Substitutions in a nanobody against an AraC/XylS-type helix-turn-helix protein

A mostly helical surface that mixes hydrophobic side chains with acids, bases and amides poses an awkward chemical problem: a binder must cover the greasy parts without burying polar groups unpartnered. The surface here belonged to an AraC/XylS-type helix-turn-helix domain-containing protein from Nostocales, and the binder was a nanobody. All structures and effects on binding were computed, not measured.

Target: MLEEMSQENSYSNLVIQAISQHLKGEVPAIKTIAHNLATSVRNLQRELQTEGTSYQQLLDATRKELALRHLKKTDTPIHDVAFLLGFSEPSAFHRAFKRWTGKTPGAYRYVDC

Starting nanobody: QVQLVESGGGSVQAGGSLRLSCAASGSTFGISALGWFRQAPGKEREGVAALRPSFGLTYYANSVKGRFTVSLDNAKNTVYLQMNSLKPEDTALYYCAAVDNLPVRVLRPSDYDYWGQGTQVTVSA

This is the structural model for those sequences.
Amino acid sequence: MLEEMSQENSYSNLVIQAISQHLKGEVPAIKTIAHNLATSVRNLQRELQTEGTSYQQLLDATRKELALRHLKKTDTPIHDVAFLLGFSEPSAFHRAFKRWTGKTPGAYRYVDC
Amino acid sequence: QVQLVESGGGSVQAGGSLRLSCAASGSTFGISALGWFRQAPGKEREGVAALRPSFGLTYYANSVKGRFTVSLDNAKNTVYLQMNSLKPEDTALYYCAAVDNLPVRVLRPSDYDYWGQGTQVTVSA
């Protein structure tokens, strides 16, 4: 039962889903996500390490993926995308996005298809 | 519109190996997961292996863990499934699939939007 559920509900997938739901202008702390998944922070960290990842790695990649989707699938202004992803200033978002993709958010939205 | 074309299927004896390829073309923007699925005659389609490229994560059904390896060649936009120690119960039509939705149950066929036509794998005793 647990093993079958872990294939479809591995901690990495559950964490990605939970971050997506909780990332609404503030970056969720690992303790918030662990609580949502009914587990301890220590157990969550251990399980993620077993899967070859970490909370910080999943958080960073989830913010990247949500940024890409907002820029291509919505008309949300770029500065509002930055806010939604928990950046305090648009310039921090621009630097992170360039680090993630090699492009500025504007170049990505209007040129890259 | 992502197009997926599988290749590499065939017949092998139990214990043998095969490598499946899935070439992705068209608009691959936003693909969050890529997976291999299979369907034996009279059975439901089931997840075999999947990966999330942006996360660097791979996932396997318990029945294939340790025997199959999924990988991605970004330069060729091609996903591979290396199948070792094949068993007769691995006989099935194998499909490559993709989805551009971030919340996804990576081994659940119903969560995937883009599908190839399939390649047959037959493992004889």

Numbering ran sequentially along each chain, without an antibody scheme. Each mutant was made from, and compared with, the working design, the best so far.

1. S32Y/D100W yielded a far looser predicted binder. Ser32 in CDR1 had only grazed target Arg69, while Asp100 in CDR3 had made a backbone hydrogen bond to that arginine and a salt bridge with target Lys73. The mutant had no reliable pose. Added bulk or the lost charge could have been responsible.

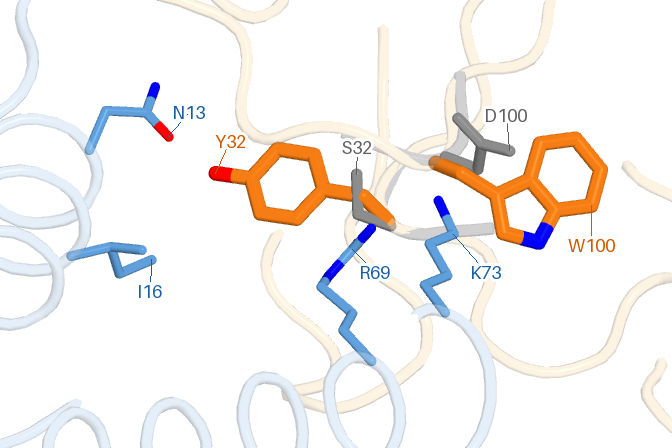
S32Y/D100W laid onto the earlier pose near target Arg69 and Lys73, with old side chains gray, new ones orange and target residues blue. Each close-up shows one of several predicted models, with close polar atoms joined by dashes; the text goes by what most predictions agree on, which may be fewer bonds.

2. With T58S in CDR2, the predicted outcome was an improvement. Neither residue touched the target steadily, so the effect was presumably indirect. Binder Val104 and Leu107 gained packing on target Gln17 and Glu8, respectively, while Asp100 lost its backbone bond to target Arg69. This became the working design.

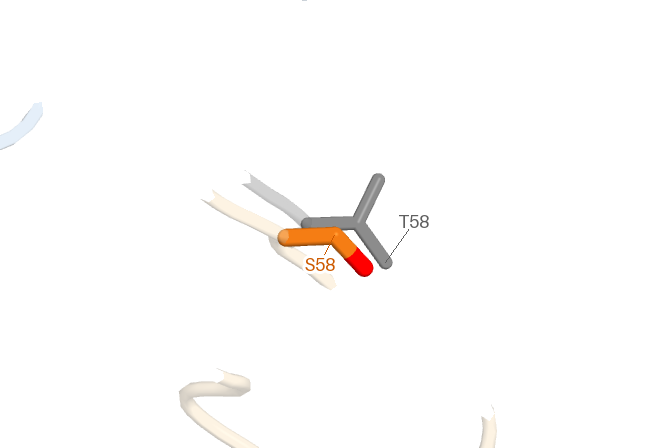
T58S, with no target residue near enough to be drawn.

3. Carrying N101E, the binder was predicted to be about as strong as the working design. Both side chains merely brushed target Arg69, so the new CDR3 charge formed no salt bridge. Asn101 stayed.

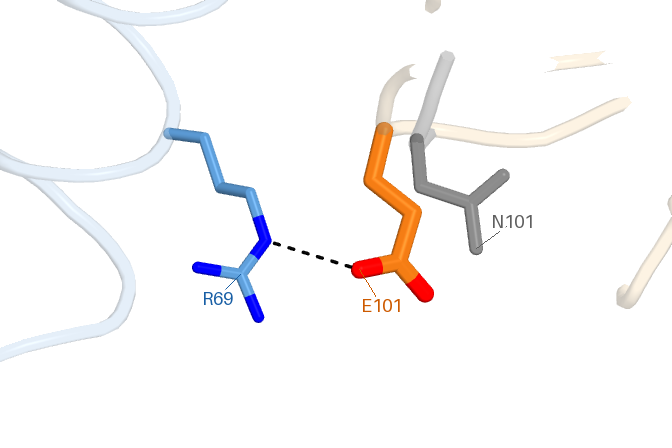
N101E beside target Arg69.

4. Y59V gave a much looser binder in the model. Tyr59 in CDR2 had hydrogen-bonded to target Ser12 and Asn13 and packed on the latter. Valine, short and without a hydroxyl, only skimmed target Glu8. Binder Leu57 and Leu107 also lost their packing, suggesting that the tyrosine supported this whole edge of the interface.

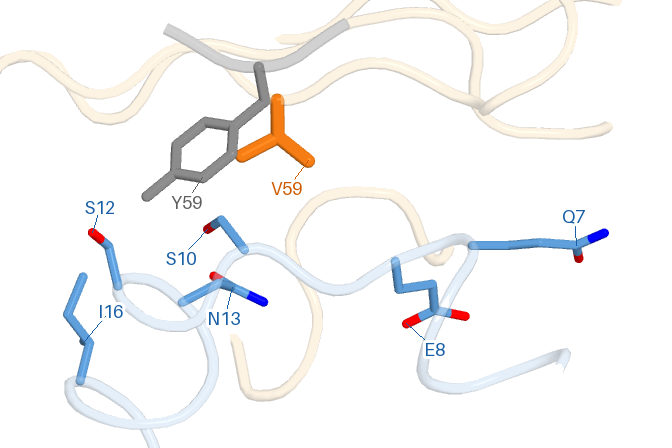
Y59V near target Glu8, Ser12 and Asn13.

5. For R52F, the computed result was a steep decline. Arg52 in CDR2 had hydrogen-bonded to target Asn13 and packed on Ile16, whereas the mutant found no dependable pose. A broad, rigid ring may not have fitted where the flexible chain lay.

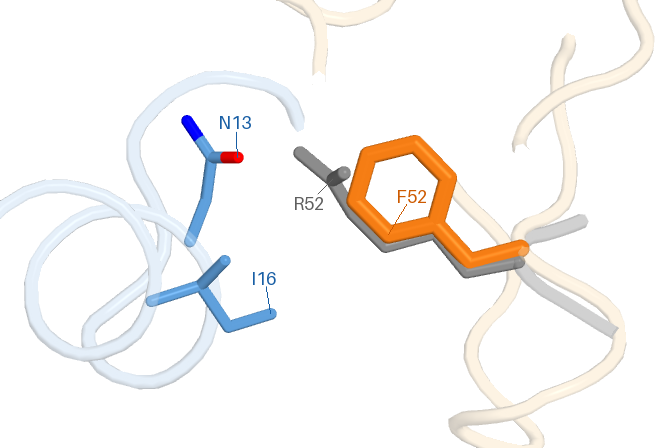
R52F beside target Asn13 and Ile16.

6. With N101A/L107F in CDR3, the binder was expected to be essentially no different. Ala101 grazed target Arg69 and Phe107 packed on target Glu8, like their predecessors. Binder Asp100 regained its backbone bond to target Arg69 and Arg105 formed a salt bridge with target Glu8, but Val104 left target Gln17. Neither substitution was kept.

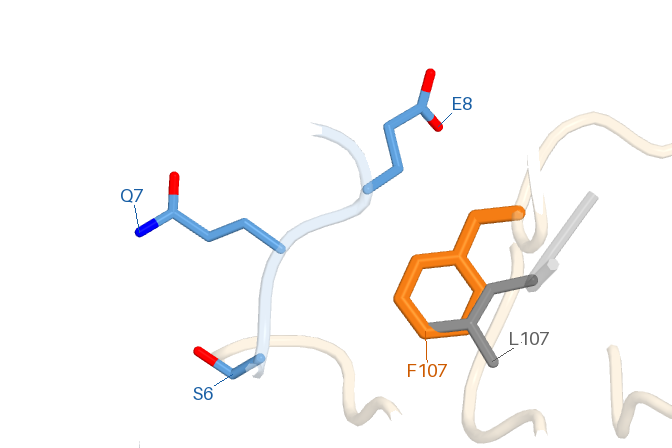
L107F near target Ser6, Gln7 and Glu8.

7. S32Q produced a looser predicted binder. In the working design, Ser32 hydrogen-bonded to target Glu65. Glutamine kept that bond and added packing, and binder Phe29 gained contact with target Leu68, although Val104 lost target Gln17. The contacts did not readily explain the decline, but the longer chain may have been harder to accommodate.

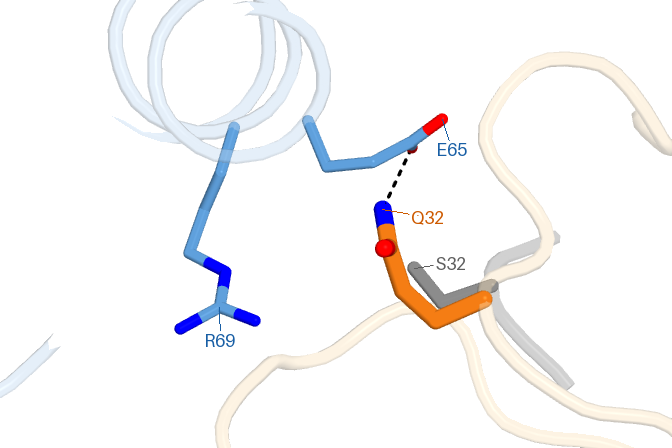
S32Q beside target Glu65 and Arg69.

8. R52L brought a predicted improvement. Leucine gave up arginine's hydrogen bond to target Asn13 and only lightly touched Ile16. Binder Asn101 gained a hydrogen bond to target Lys73, while Val104 lost its packing on target Gln17. Leucine perhaps avoided the cost of burying a charge without phenylalanine's bulk. Leu52 joined Ser58 in the working design.

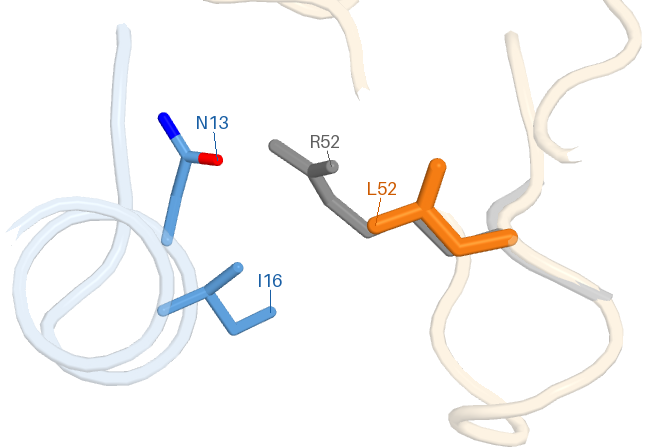
R52L beside target Asn13 and Ile16.

9. Bearing S54K, the binder was predicted to be far weaker. Ser54 in CDR2 had hydrogen-bonded to and packed against target Lys64 and Glu65. With lysine, no credible pose emerged. It probably crowded a snug spot and placed its charge near that of target Lys64.

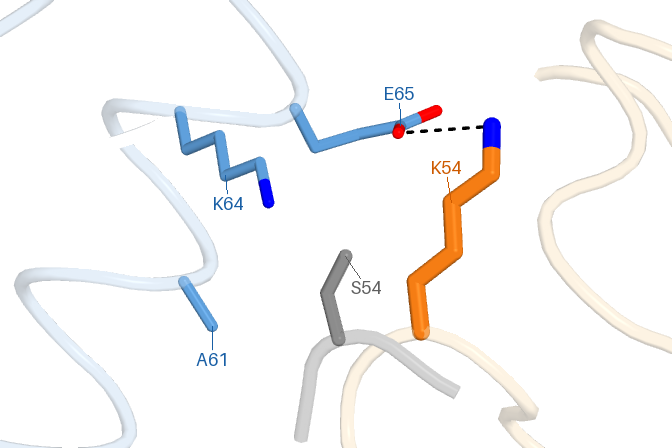
S54K near target Ala61, Lys64 and Glu65.

10. L52I yielded a far looser modelled binder. Although Leu52 had scarcely met target Ile16, its isomer left the complex without a settled pose. Contacts could not account for this. Isoleucine branches closer to the backbone than leucine or arginine, which may have disturbed CDR2.

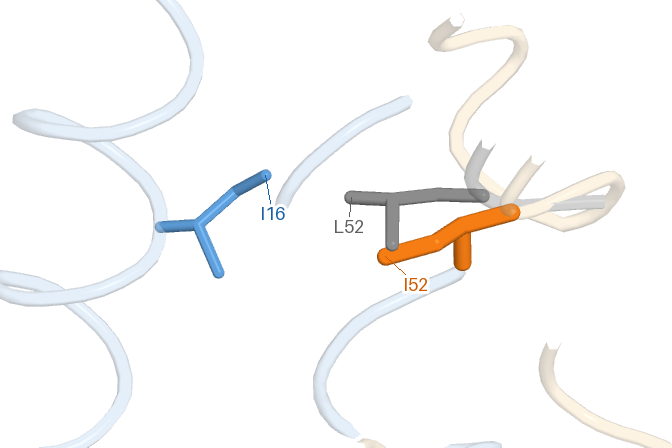
L52I beside target Ile16.

11. The predicted outcome of S54K/Y59L was a large decline. The pair replaced the serine bonded to target Lys64 and Glu65 and the ring packed on target Asn13, and no reliable pose remained. Since S54K alone had done as much, leucine's own effect could not be read.

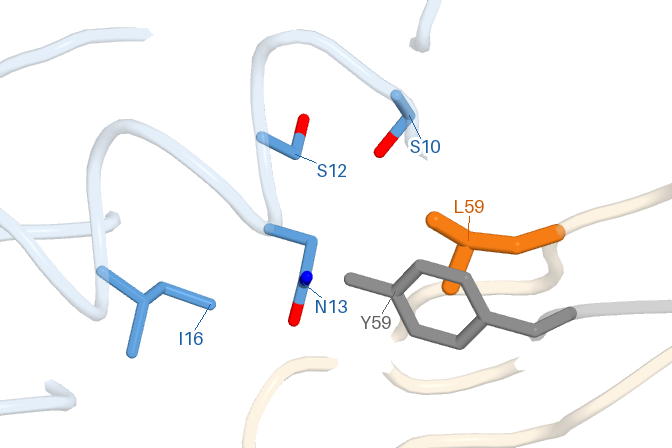
Y59L near target Ser12, Asn13 and Ile16.

12. Carrying F29I/L102Q, the binder was computed to be weaker. In CDR1, Ile29 kept phenylalanine's packing on target Thr101 and Tyr108 and added Lys103. In CDR3, Gln102 lost leucine's packing on target Glu65 and just grazed Ile16 and Arg69. The pose shifted: binder Leu57 and Tyr59 gained contacts, but Phe55 left target Leu58, and backbone bonds to target Lys73 and Gln17 disappeared. Neither substitution could be singled out.

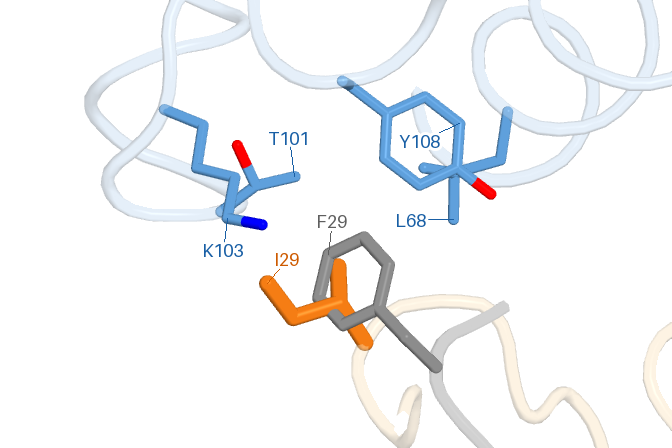
F29I near target Leu68, Thr101, Lys103 and Tyr108.

13. F55Y/L57Y in CDR2 made for a much looser predicted binder, with no trustworthy pose. Phe55 had packed against target Ile16, Leu58, Ala61, Thr62 and Glu65, while Leu57 had sat lightly beside that patch. A hydroxyl might have suited this largely nonpolar surface poorly, but the pair did not isolate its effect.

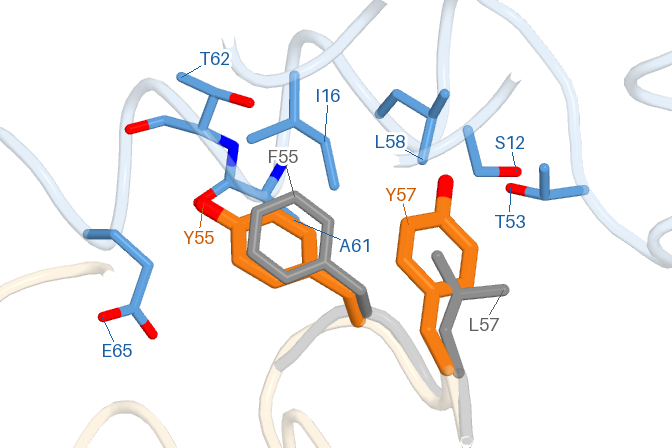
F55Y/L57Y laid onto the earlier pose near target Ile16, Thr53, Leu58 and Ala61.

14. With S32K, the modelled outcome was a sharp decline. Lysine might have seemed a natural partner for target Glu65, to which Ser32 hydrogen-bonded, yet no convincing pose formed. As with glutamine, size may have outweighed chemical complementarity.

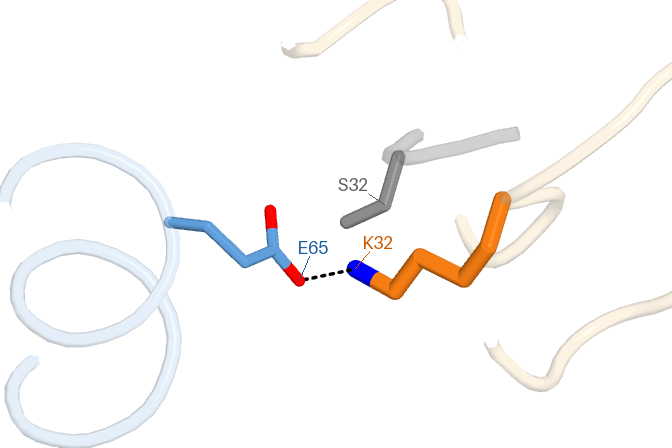
S32K beside target Glu65.

15. With S32D/N101A, the binder was expected to be far weaker, and it lacked a clear pose. Ser32 had bonded to target Glu65, and Asn101 to target Lys73. Aspartate would have set one acid against another, while alanine could not keep the lysine bond. Alanine had been tolerated in mutant 6, but before that bond existed, so either could have contributed.

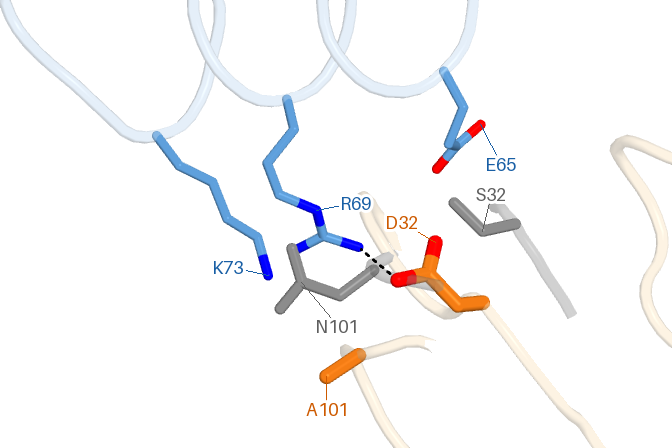
S32D/N101A near target Glu65, Arg69 and Lys73.

16. L57Y alone gave a far looser predicted binder. Leu57 had made only glancing contact with target Ser12, Ile16, Glu51, Thr53 and Leu58, yet tyrosine left no dependable pose, perhaps for lack of room. This substitution could have explained mutant 13 by itself, leaving F55Y unresolved.

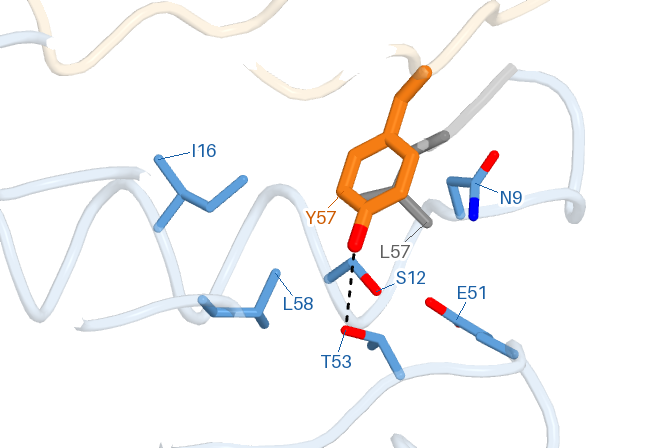
L57Y near target Ser12, Ile16, Glu51, Thr53 and Leu58.

17. For F55P, the prediction was a severe decline, with no reliable pose. Proline removed the ring that had covered the patch around target Ile16, Leu58 and Ala61, and its constrained backbone may also have distorted CDR2.

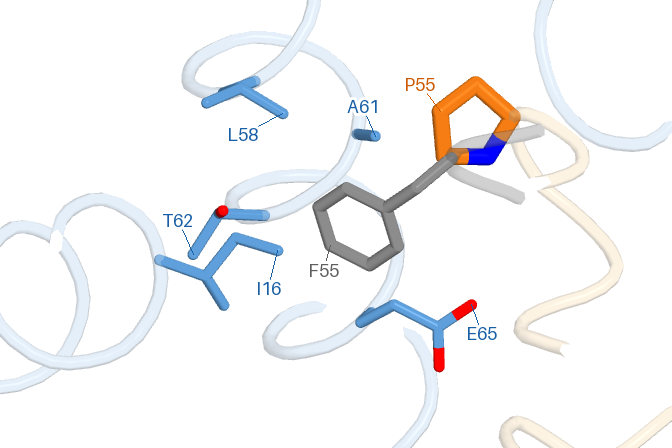
F55P laid onto the earlier pose near target Ile16, Leu58, Ala61, Thr62 and Glu65.

18. Carrying G30H/N101E, the binder was predicted to be stronger. Gly30 in CDR1 had hardly reached target Tyr108, whereas histidine hydrogen-bonded to target Glu65 and packed on it and Leu68. Glu101 exchanged asparagine's bond to target Lys73 for a salt bridge with Arg69, and binder Asp100 lost its backbone bond to that lysine. N101E had been neutral alone, but in an earlier design, so the credit could not be divided. Both were kept.

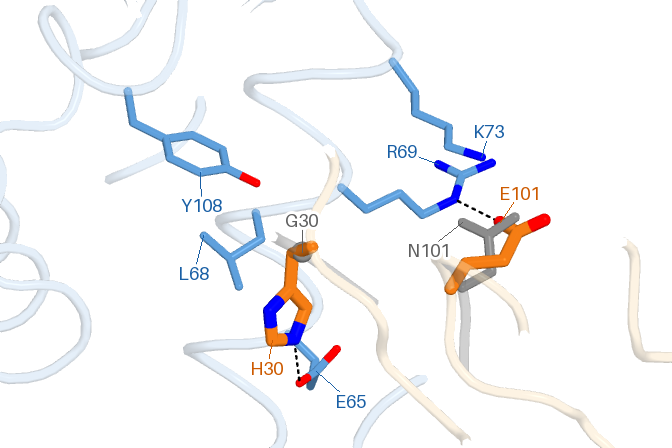
G30H/N101E near target Glu65, Leu68, Arg69, Lys73 and Tyr108.

The best design overall carried G30H/R52L/T58S/N101E. It had a confidently modelled interface and was predicted to bind far better than the starting nanobody.

Final nanobody: QVQLVESGGGSVQAGGSLRLSCAASGSTFHISALGWFRQAPGKEREGVAALLPSFGLSYYANSVKGRFTVSLDNAKNTVYLQMNSLKPEDTALYYCAAVDELPVRVLRPSDYDYWGQGTQVTVSA

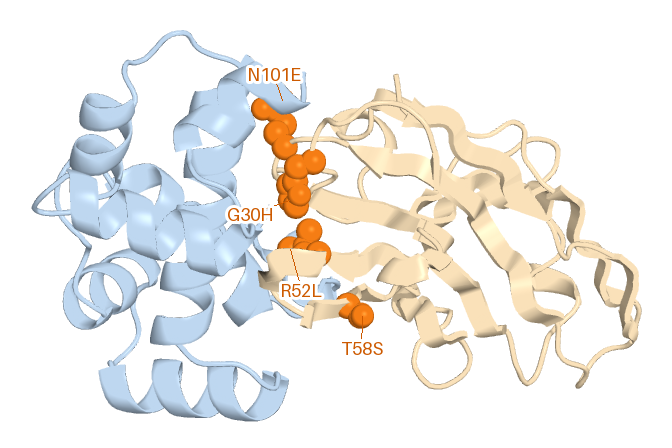
The final complex, with the target pale blue, the binder pale orange and side chains that differ from the start as orange spheres.

The predictions favored a binder with Phe55 on the hydrophobic patch around target Ile16, Leu58 and Ala61, and Tyr59 against target Ser12 and Asn13. Around target Glu65, they favored small, neutral hydrogen-bonding residues at binder positions 32 and 54, with His30 and Leu102 packing alongside. Acids at binder positions 100 and 101 met target Lys73 and Arg69, and Phe29 rested on target Lys72, although these and the residues at 30 and 102 were supported only by paired substitutions. Leucine at binder positions 52 and 57 and serine at 58 were preferred despite little direct contact. The changes to avoid were longer or charged side chains at 32, lysine at 54, phenylalanine or isoleucine at 52, tyrosine at 57, proline at 55 and valine at 59.